# Side-chain substitutions in a nanobody against a bacterial CYTH domain

The target, a bacterial CYTH domain-containing protein, posed a problem of mixed chemistry. Its site ran across β-strands and loops where aspartates and glutamates lay among arginines, rings and exposed backbone. A binder had to cover this surface while making up for the water it displaced from polar groups. Every structure and outcome described here was computed, and none was measured.

Target sequence: MGLEIERKFLVKKELLPKQLPEGDELEQGYLSVEPTVRVRLVTGHDGTRHAELTIKGRGQVSRPEFNYPIPHEDAEALLRMCSRTLRKVRRELGRFTLDHFRERDLWLAEIELGDERESFERPAWLAEEVTHDPDYSNSRLATPRRAG

Starting nanobody sequence: QVQLQESGGGLVQAGGSLRLSCAASERSFRVFAMGWFRQGPGKEREFAAAISRRGYVTYYADSVKGRFTISRDNDKNTVYLQMNSLKPDDTAVYYCAATLSDLGRYYAEERQYYYWGQGTQVTVSS

Predicted structure:
């Protein structure tokens, strides 16, 4: 039985390649943290346009997860209802996803592993692992939405 | 709405190989993780293989591990299942499926897959 492992790292941004691949613009917001109710808009340079609604139940092991594509106009309206939002640019760099949270000037890298023992090459720009640090969860990194 | 179309099924002798393809009509194919399920005669549909959005993480049922390989080409909006060393017990209708979920512990659960193809028949003769 395989378990997907996502590991998250800080980034030494001064050591990143000077030219990075084109990224996707992600805007996401939370209608609720527990249970998680999240709306996400993805706009990619390759013609990707995607909006989704995600609901995740409580738990570590058998957490129910529901993901639905939704119309773009609905996602925009739902994002305006969210109490906390974030914007990031997500790039793919080798096996890593590289997320730039412009509002915080923060870079995070993530890698999906099929096994917690799976080894991977560590690029020079990879810094401290923050996989289990709650301060680097997307919900914590989201900021309060300004009142209009 | 995502439409998935399987192809590449057919009749093959035991020990032989087939490659299944599943083409998606959706421009946003790369946001989906993909899976293959199969339903043999008189059996419930069961998990065979799954692959993450970027293709780096794969999962296999124990019955096919080492013989089947799942892969994807996001430029062609296509996921593949290479089936080697086929056995008569591999005879089934094979279904391609898509999910917006990260695969995690639920990779083998049908309810995590929101979109399904119509299936392609694979028959392995002895």
């Amino acid at each position: 039985m395989g378990l997907e492992i996502e590991r998250k790292f800080l980034v030494k941004k001064e050591l990143l390649p000077k030219q990075l691949p084109e990224g996707d613009e992600l805007e996401q917001g939370y209608l609720s943290v527990e249970p998680t109710v999240r709306v996400r808009l993805v706009t990619g340079h390759d013609g990707t346009r995607h909006a989704e609604l995600t609901i995740k139940g409580r738990g570590q092991v058998s957490r129910p997860e529901f993901n639905y594509p939704i119309p773009h106009e609905d996602a925009e309206a739902l994002l305006r209802m969210c109490s906390r939002t974030l914007r990031k640019v997500r790039r793919e760099l080798g096996r890593f996803t590289l997320d730039h949270f412009r509002e915080r000037d923060l870079w995070l890298a993530e890698i999906e592993l099929g096994d917690e023992r799976e080894s991977f090459e560590r690029p020079a720009w990879l810094a401290e692992e923050v996989t289990h640090d709650p301060d680097y969860s997307n919900s914590r990194l989201a900021t309060p939405r300004r009142a209009g | 709405q995502v439409q998935l179309q399987e192809s590449g099924g057919g009749l093959v002798q035991a020990g032989g190989s087939l490659r299944l393809s599943c083409a998606a009509s959706e421009r946003s194919f790369r946001v989906f993780a993909m899976g293959w399920f199969r339903q043999g005669p008189g059996k419930e549909r069961e998990f065979a293989a799954a692959i993450s959005r970027r293709g780096y993480v794969t999962y296999y049922a124990d019955s096919v591990k080492g013989r089947f390989t799942i892969s994807r080409d996001n430029d062609k909006n296509t996921v593949y299942l290479q089936m080697n060393s086929l056995k008569p017990d591999d005879t089934a209708v094979y279904y391609c499926a898509a999910t917006l979920s990260d695969l995690g512990r639920y990779y083998a659960e049908e309810r995590q897959y929101y979109y399904w193809g119509q299936g392609t028949q694979v028959t392995v003769s002895s």

Residues are numbered sequentially along each chain, not by an antibody scheme. Each candidate was made from the best design so far and compared with it. Substitutions always refer to the nanobody, whose three binding loops are CDR1, CDR2 and CDR3.

## CDR1 and CDR3 around target His50

The first candidate, Leu100→Asn in CDR3, ranked far worse than the starting design. Leucine had rested against target His50 and Pro69, whereas asparagine only grazed His50, Ala51 and Glu52. A polar amide was probably a poor replacement for hydrocarbon against those rings. Binder Arg30 also lost its salt bridge to target Asp46.

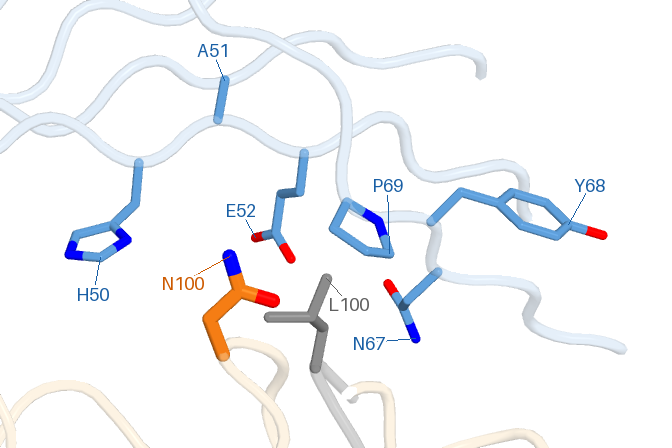
Leu100→Asn near target His50, Glu52 and Pro69, with the old side chain in gray, the new one in orange and target residues in blue. Throughout, dashed lines are the polar contacts of just the one model drawn; the text counts only contacts that most of the models share.

Val31→Ala in CDR1 ranked worse. Valine had lain against target His50, but alanine made no lasting contact. Binder Phe32 now touched His50, while binder Leu100 lost target Pro69. The lone methyl group was apparently too short to fill this part of the interface.

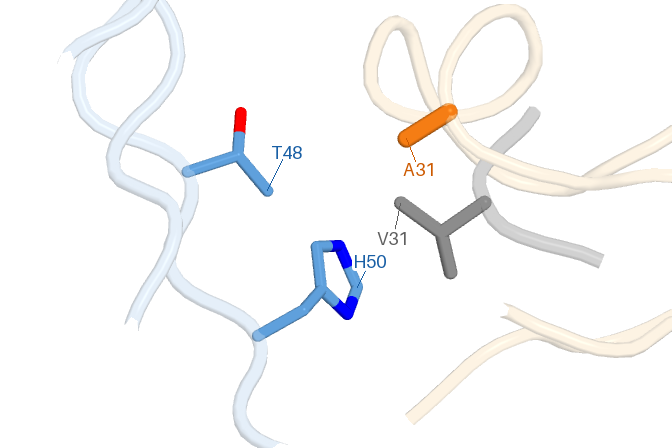
Val31→Ala beside target Thr48 and His50.

With Leu100→Ser, the design ranked worse. Serine formed a hydrogen bond to target Glu52 but gave up leucine's packing against His50 and Pro69. The new bond seemed not to repay the lost nonpolar contact.

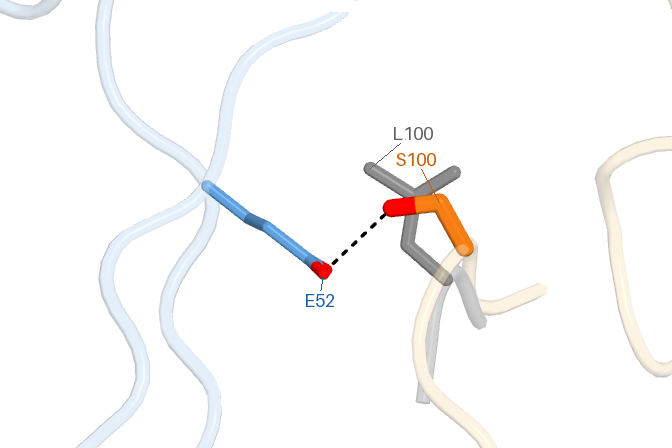
Leu100→Ser near target Glu52, with the old binder superimposed on the new pose.

## Backbone and side-chain contacts across the three loops

Tyr106→Phe in CDR3 left the ranking about the same. Removing the hydroxyl ended hydrogen bonds to the backbone of target Ser62 and Arg63, while the ring kept its contact with Arg63 and added Pro64. Those bonds appeared dispensable, perhaps because water could replace them.

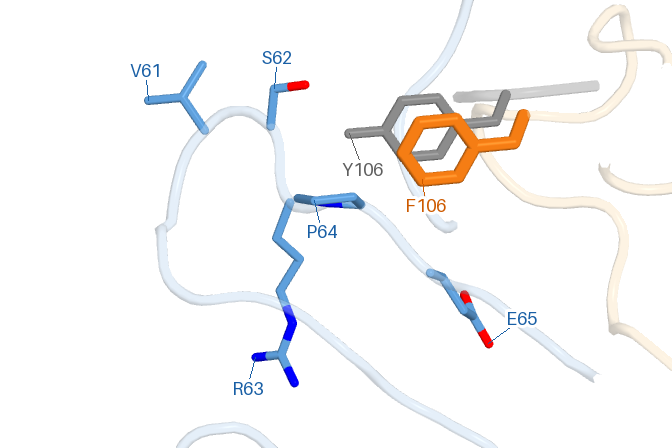
Tyr106→Phe alongside target residues Val61 to Glu65.

Arg54→Lys + Tyr56→Phe + Gly104→Met + Tyr106→Gln ranked worse, and the pose shifted. In CDR2, lysine kept hydrogen bonds to the backbone of target Arg95 and Phe96 but lost arginine's bond to Gly94 and its salt bridge to Glu92. An amine cannot span as many acceptors as a guanidinium group, which may have mattered, though no substitution was isolated. Binder Phe56 still lay against target Arg95, and binder Met104 kept the backbone bond to target Glu4. Binder Gln106 left target Ser62 and Arg63 for the backbone of Glu65.

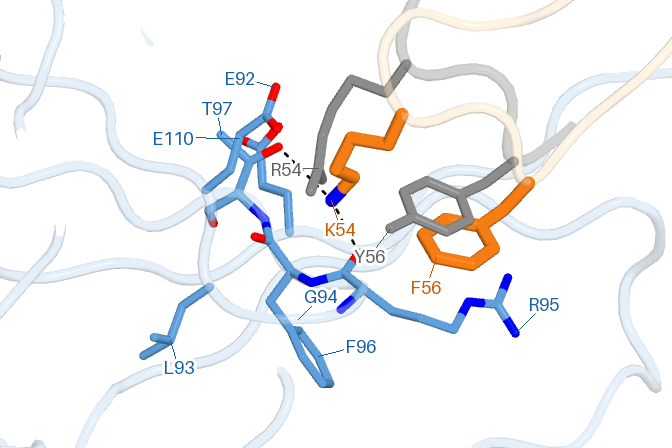
Arg54→Lys and Tyr56→Phe near target Glu92, Gly94, Arg95, Phe96 and Thr97.

Leu100→Lys + Gly104→His, both in CDR3, ranked far worse. The complex could not be modelled reliably, so no new contacts could be read. Placing a charge where leucine had met target His50 and Pro69 was a plausible cause, but the histidine could also have contributed.

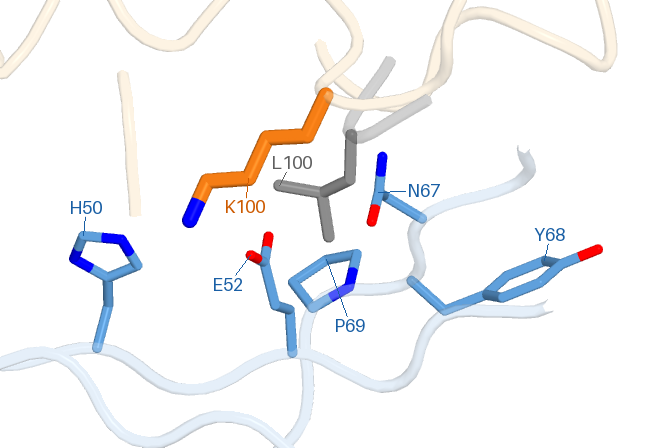
Leu100→Lys with target His50, Glu52, Asn67, Tyr68 and Pro69.

The pair Leu100→Trp + Asp102→Asn ranked worse. Tryptophan retained target His50 and Pro69 and added Ala51 and Glu52, while asparagine turned a like-charge approach to target Glu6 into a hydrogen bond. Both looked favorable locally, leaving the outcome poorly explained. The large indole may have displaced its neighbors, since binder Arg30 lost target Asp46 and binder Tyr107 lost its bond to target Gly2.

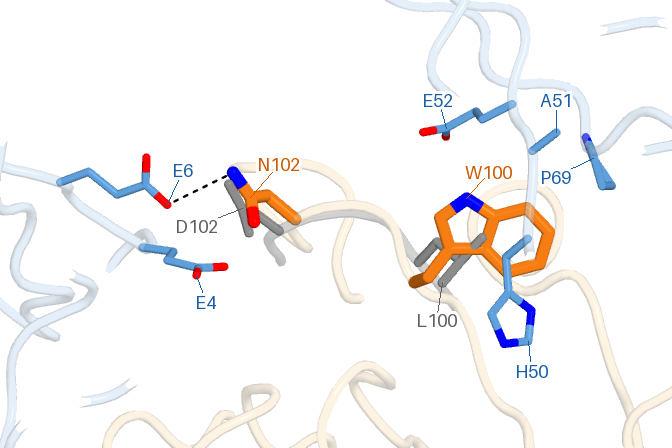
Leu100→Trp and Asp102→Asn near target Glu6, His50, Glu52 and Pro69, with the old binder superimposed on the new pose.

Arg30→Tyr + Arg105→Asn also ranked worse, with a shift in pose. In CDR1, tyrosine packed against and hydrogen-bonded to target Asp24 and His45, replacing salt bridges to Asp24 and Asp46. In CDR3, asparagine lost the bond to the backbone of target Val61 and merely brushed Gly2 and Leu3. Removing positive charge from an acidic site was a likely cost, though the two effects could not be separated.

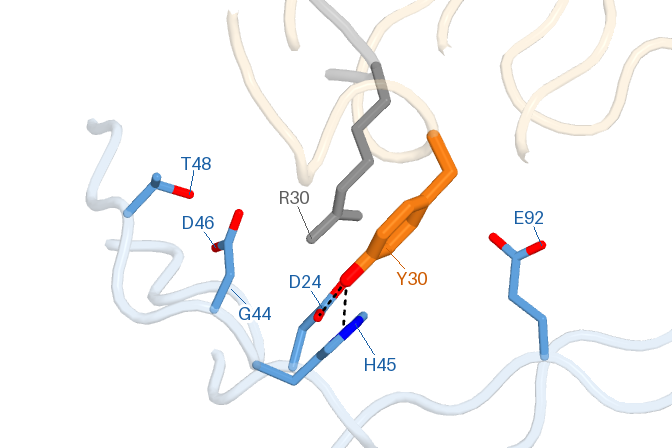
Arg30→Tyr near target Asp24, His45 and Asp46.

## The strands carrying target His50 and Pro69

Phe32→Tyr + Tyr114→Val ranked better and became the best design so far. In CDR1, phenylalanine had made no stable contact, and tyrosine only just reached target His50 and Pro69. In CDR3, valine kept Pro69 but gave up Tyr68. These small differences did not explain the gain, and neither substitution could be credited alone.

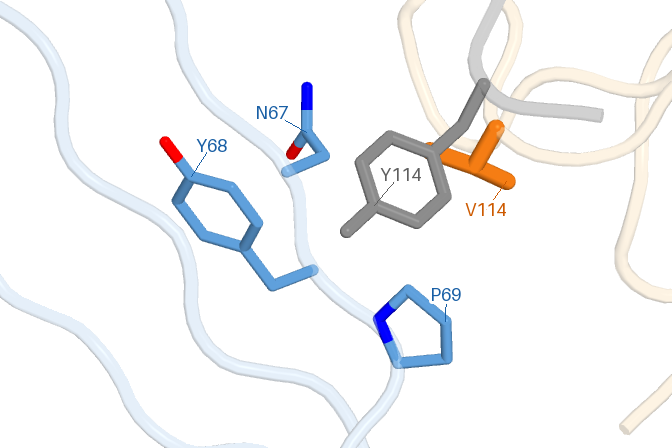
Tyr114→Val beside target Asn67, Tyr68 and Pro69.

Added to that design, Val31→Phe ranked better and was carried forward. Valine had reached only target His50, whereas the phenyl ring also covered Val42 and Thr48. Binder Tyr32 settled against His50, Leu100 gained target Glu52, and binder Arg27 formed a salt bridge to target Asp46. Taken with the alanine result, this suggested room for a large hydrophobic side chain at position 31.

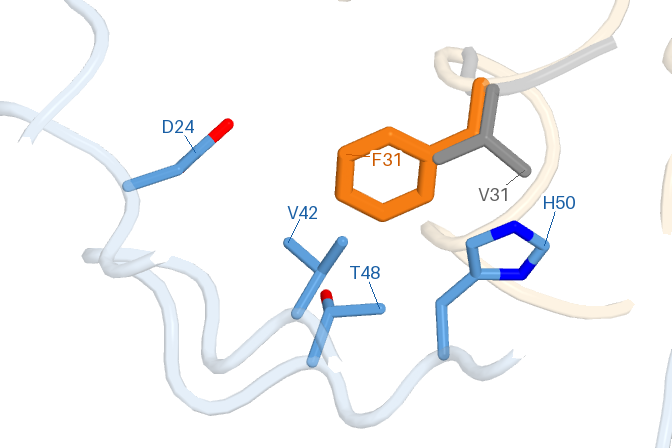
Val31→Phe among target Asp24, Val42, Thr48 and His50.

## The target's loops and the rim of the His50 patch

In this new background, Tyr106→Phe again ranked about the same and was not kept. A hydrogen bond to the backbone of target Arg63 gave way to packing against Glu65, and binder Arg111 gained target Phe66. Once more, the hydroxyl seemed to contribute little.

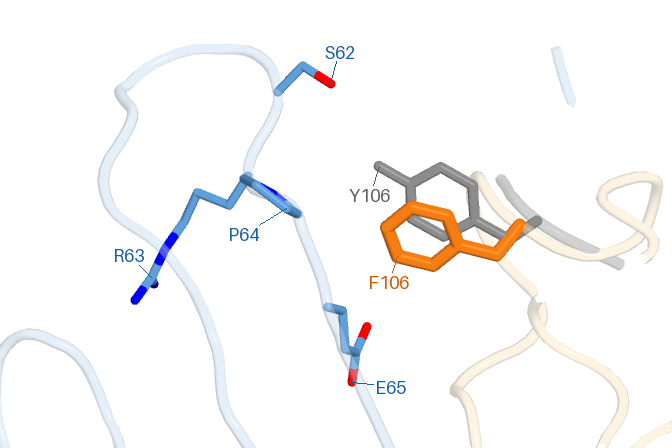
Tyr106→Phe beside target Ser62, Arg63, Pro64 and Glu65.

Arg27→Tyr + Gly104→Leu made little difference to the ranking and was set aside. In CDR1, tyrosine exchanged the salt bridge to target Asp46 for contact with Thr48. Glycine had by now only skimmed the target's N-terminus, while leucine formed a main-chain hydrogen bond with Leu3 and touched Ile5. Binder Leu100 lost target His50, so gains and losses may have cancelled.

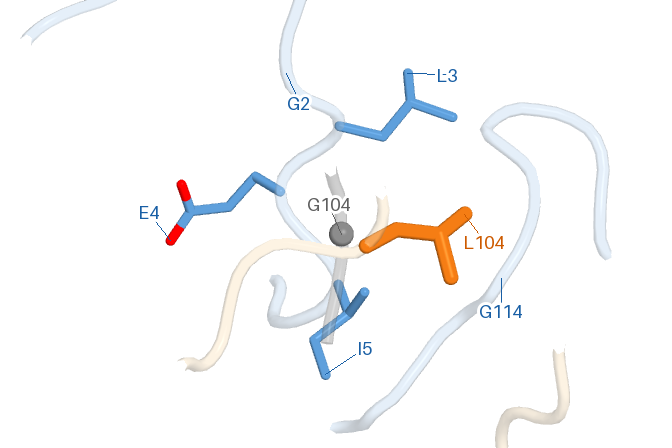
Gly104→Leu near target Gly2, Leu3, Glu4 and Ile5.

Tyr32→Trp ranked worse. Tyrosine had packed against target His50, but the larger indole scarcely met it. The shape of the ring therefore seemed to count for more than its area at this CDR1 position.

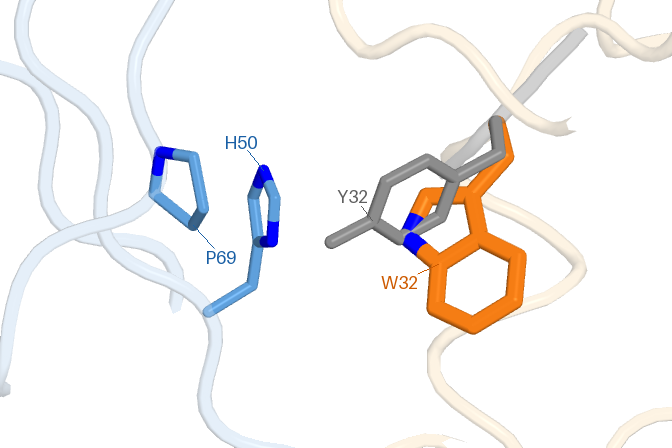
Tyr32→Trp near target His50 and Pro69.

The ranking was essentially unchanged by Val57→Asn in CDR2, so valine stayed. Packing against target Glu112, Leu113 and Gly114 was replaced by hydrogen bonds to the backbone of Glu112 and Gly114. This stretch apparently accepted either a small nonpolar group or an amide able to pair with its exposed backbone.

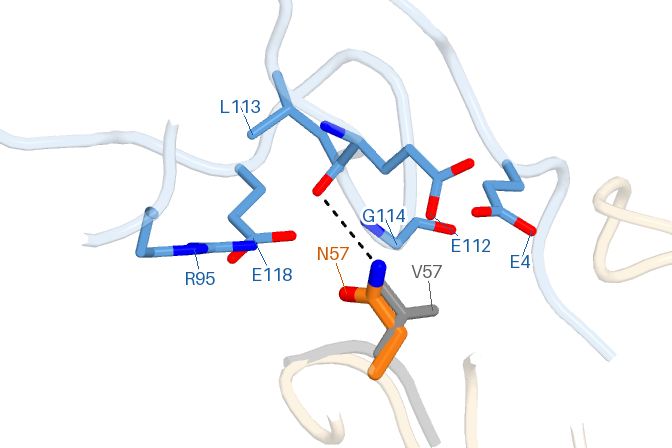
Val57→Asn beside target Glu112, Leu113 and Gly114.

Arg105→Leu + Val114→Trp, both in CDR3, ranked far worse. Leucine touched target Leu3 as arginine had, and tryptophan added Tyr68 to the Pro69 contact. Elsewhere, binder Tyr32 lost target His50, Leu100 lost target Glu52, and binder Tyr106 lost its bond to target Arg63. Bulk at position 114 may have disturbed the neighboring packing, although the lost charge at 105 could also have been responsible.

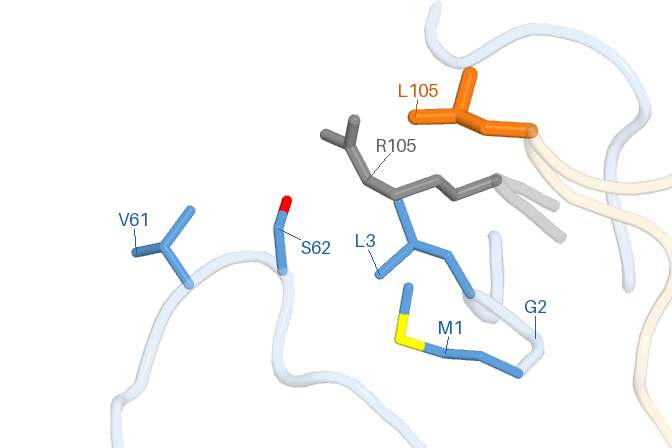
Arg105→Leu near target Met1, Gly2, Leu3, Val61 and Ser62.

Ala33→Ser + Tyr59→Arg + Tyr106→Phe + Gln112→Phe ranked better, and all four were carried forward. In CDR2, Arg59 touched target Gly2 and hydrogen-bonded to the backbone of Gly114, where tyrosine had made only glancing contact. In CDR3, Phe106 traded its bond to target Arg63 for packing on Pro64. Binder Phe112 covered target Pro64 and Phe66, whereas glutamine had just brushed Glu65. Position 33 in CDR1 made no lasting contact before or after.

Binder Arg105 also bonded to the backbone of target Val61, while binder Arg27 lost its salt bridge. Since Tyr106→Phe alone had been neutral, the new arginine and the aromatic cover over Pro64 and Phe66 were plausible sources of the gain, but neither was isolated.

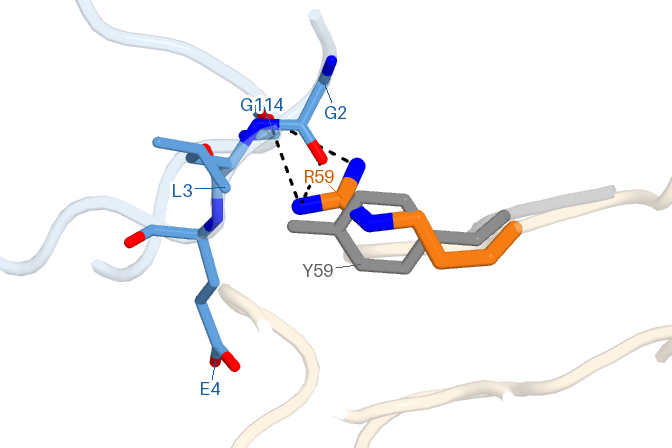
Tyr59→Arg near target Gly2, Leu3, Glu4 and Gly114.

## CDR1 and CDR3 near target Asp24, His50 and Glu52

Ser28→Thr + Leu100→Asp ranked far worse. Like serine, threonine in CDR1 only grazed target Thr48 and Arg49. Leucine had by now been in contact with target His50, Glu52, Asn67, Tyr68 and Pro69, and aspartate replaced that packing with a negative charge close to Glu52. Repulsion and lost nonpolar surface were the likely causes. Binder Phe31 also lost target Thr48, and binder Phe112 lost target Phe66.

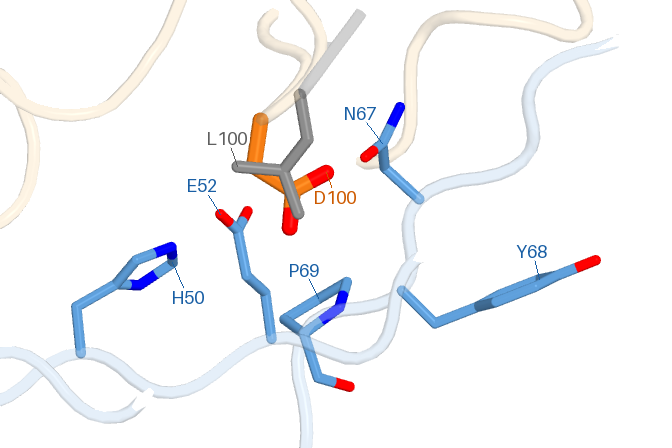
Leu100→Asp among target His50, Glu52, Asn67, Tyr68 and Pro69.

The conservative pair Arg30→Lys + Leu100→Ile ranked worse. Lysine kept the salt bridge to target Asp24 but not to Asp46, which binder Arg27 took up. Isoleucine retained leucine's contacts except target His50, perhaps because it branches closer to the backbone. Either substitution could have accounted for the decline.

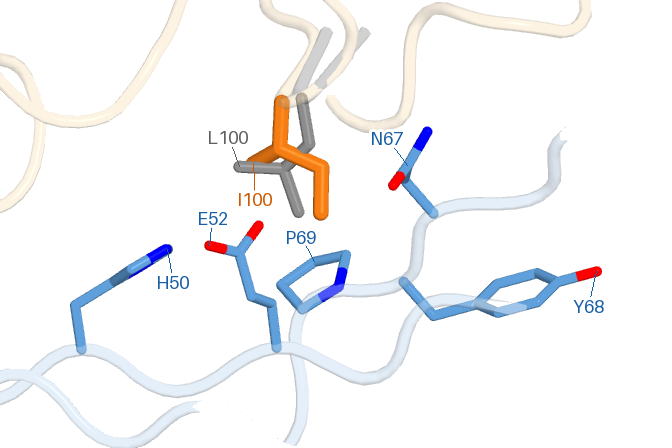
Leu100→Ile among target His50, Glu52, Asn67, Tyr68 and Pro69.

## What the predictions favor at this site

The best design overall carried Val31→Phe + Phe32→Tyr + Ala33→Ser + Tyr59→Arg + Tyr106→Phe + Gln112→Phe + Tyr114→Val. It ranked far better than the starting nanobody, and its interface was predicted with confidence.

Final nanobody sequence: QVQLQESGGGLVQAGGSLRLSCAASERSFRFYSMGWFRQGPGKEREFAAAISRRGYVTRYADSVKGRFTISRDNDKNTVYLQMNSLKPDDTAVYYCAATLSDLGRFYAEERFYVYWGQGTQVTVSS

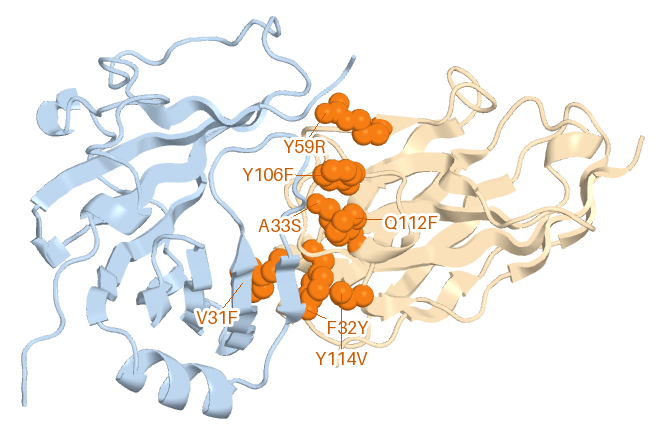
The final complex, with the target in pale blue, the binder in pale orange and side chains that differ from the start as orange spheres.

The predictions favored well-fitted hydrophobic packing around target His50 and Pro69. On the binder, this meant leucine at 100, phenylalanine at 31 and tyrosine rather than tryptophan at 32. Every candidate that replaced Leu100 ranked worse, although only asparagine and serine were tested alone. Evidence from combined substitutions also supported valine at 114 and phenylalanine at 112, over target Pro64 and Phe66.

Around this core, the modelled interface favored binder arginines: Arg30 against target Asp24 and Asp46, Arg54 against target Glu92 and the nearby backbone, and Arg59 and Arg105 against the backbone of target Gly114 and Val61. These preferences also came only from combined substitutions. Binder position 57 tolerated valine or asparagine, and 106 accepted tyrosine or phenylalanine.

The predictions argued against polar or charged side chains at binder position 100, a smaller side chain at 31 and tryptophan at 32. Less firmly, they disfavored tryptophan at 100 or 114 and the replacement of Arg30, Arg54 or Arg105.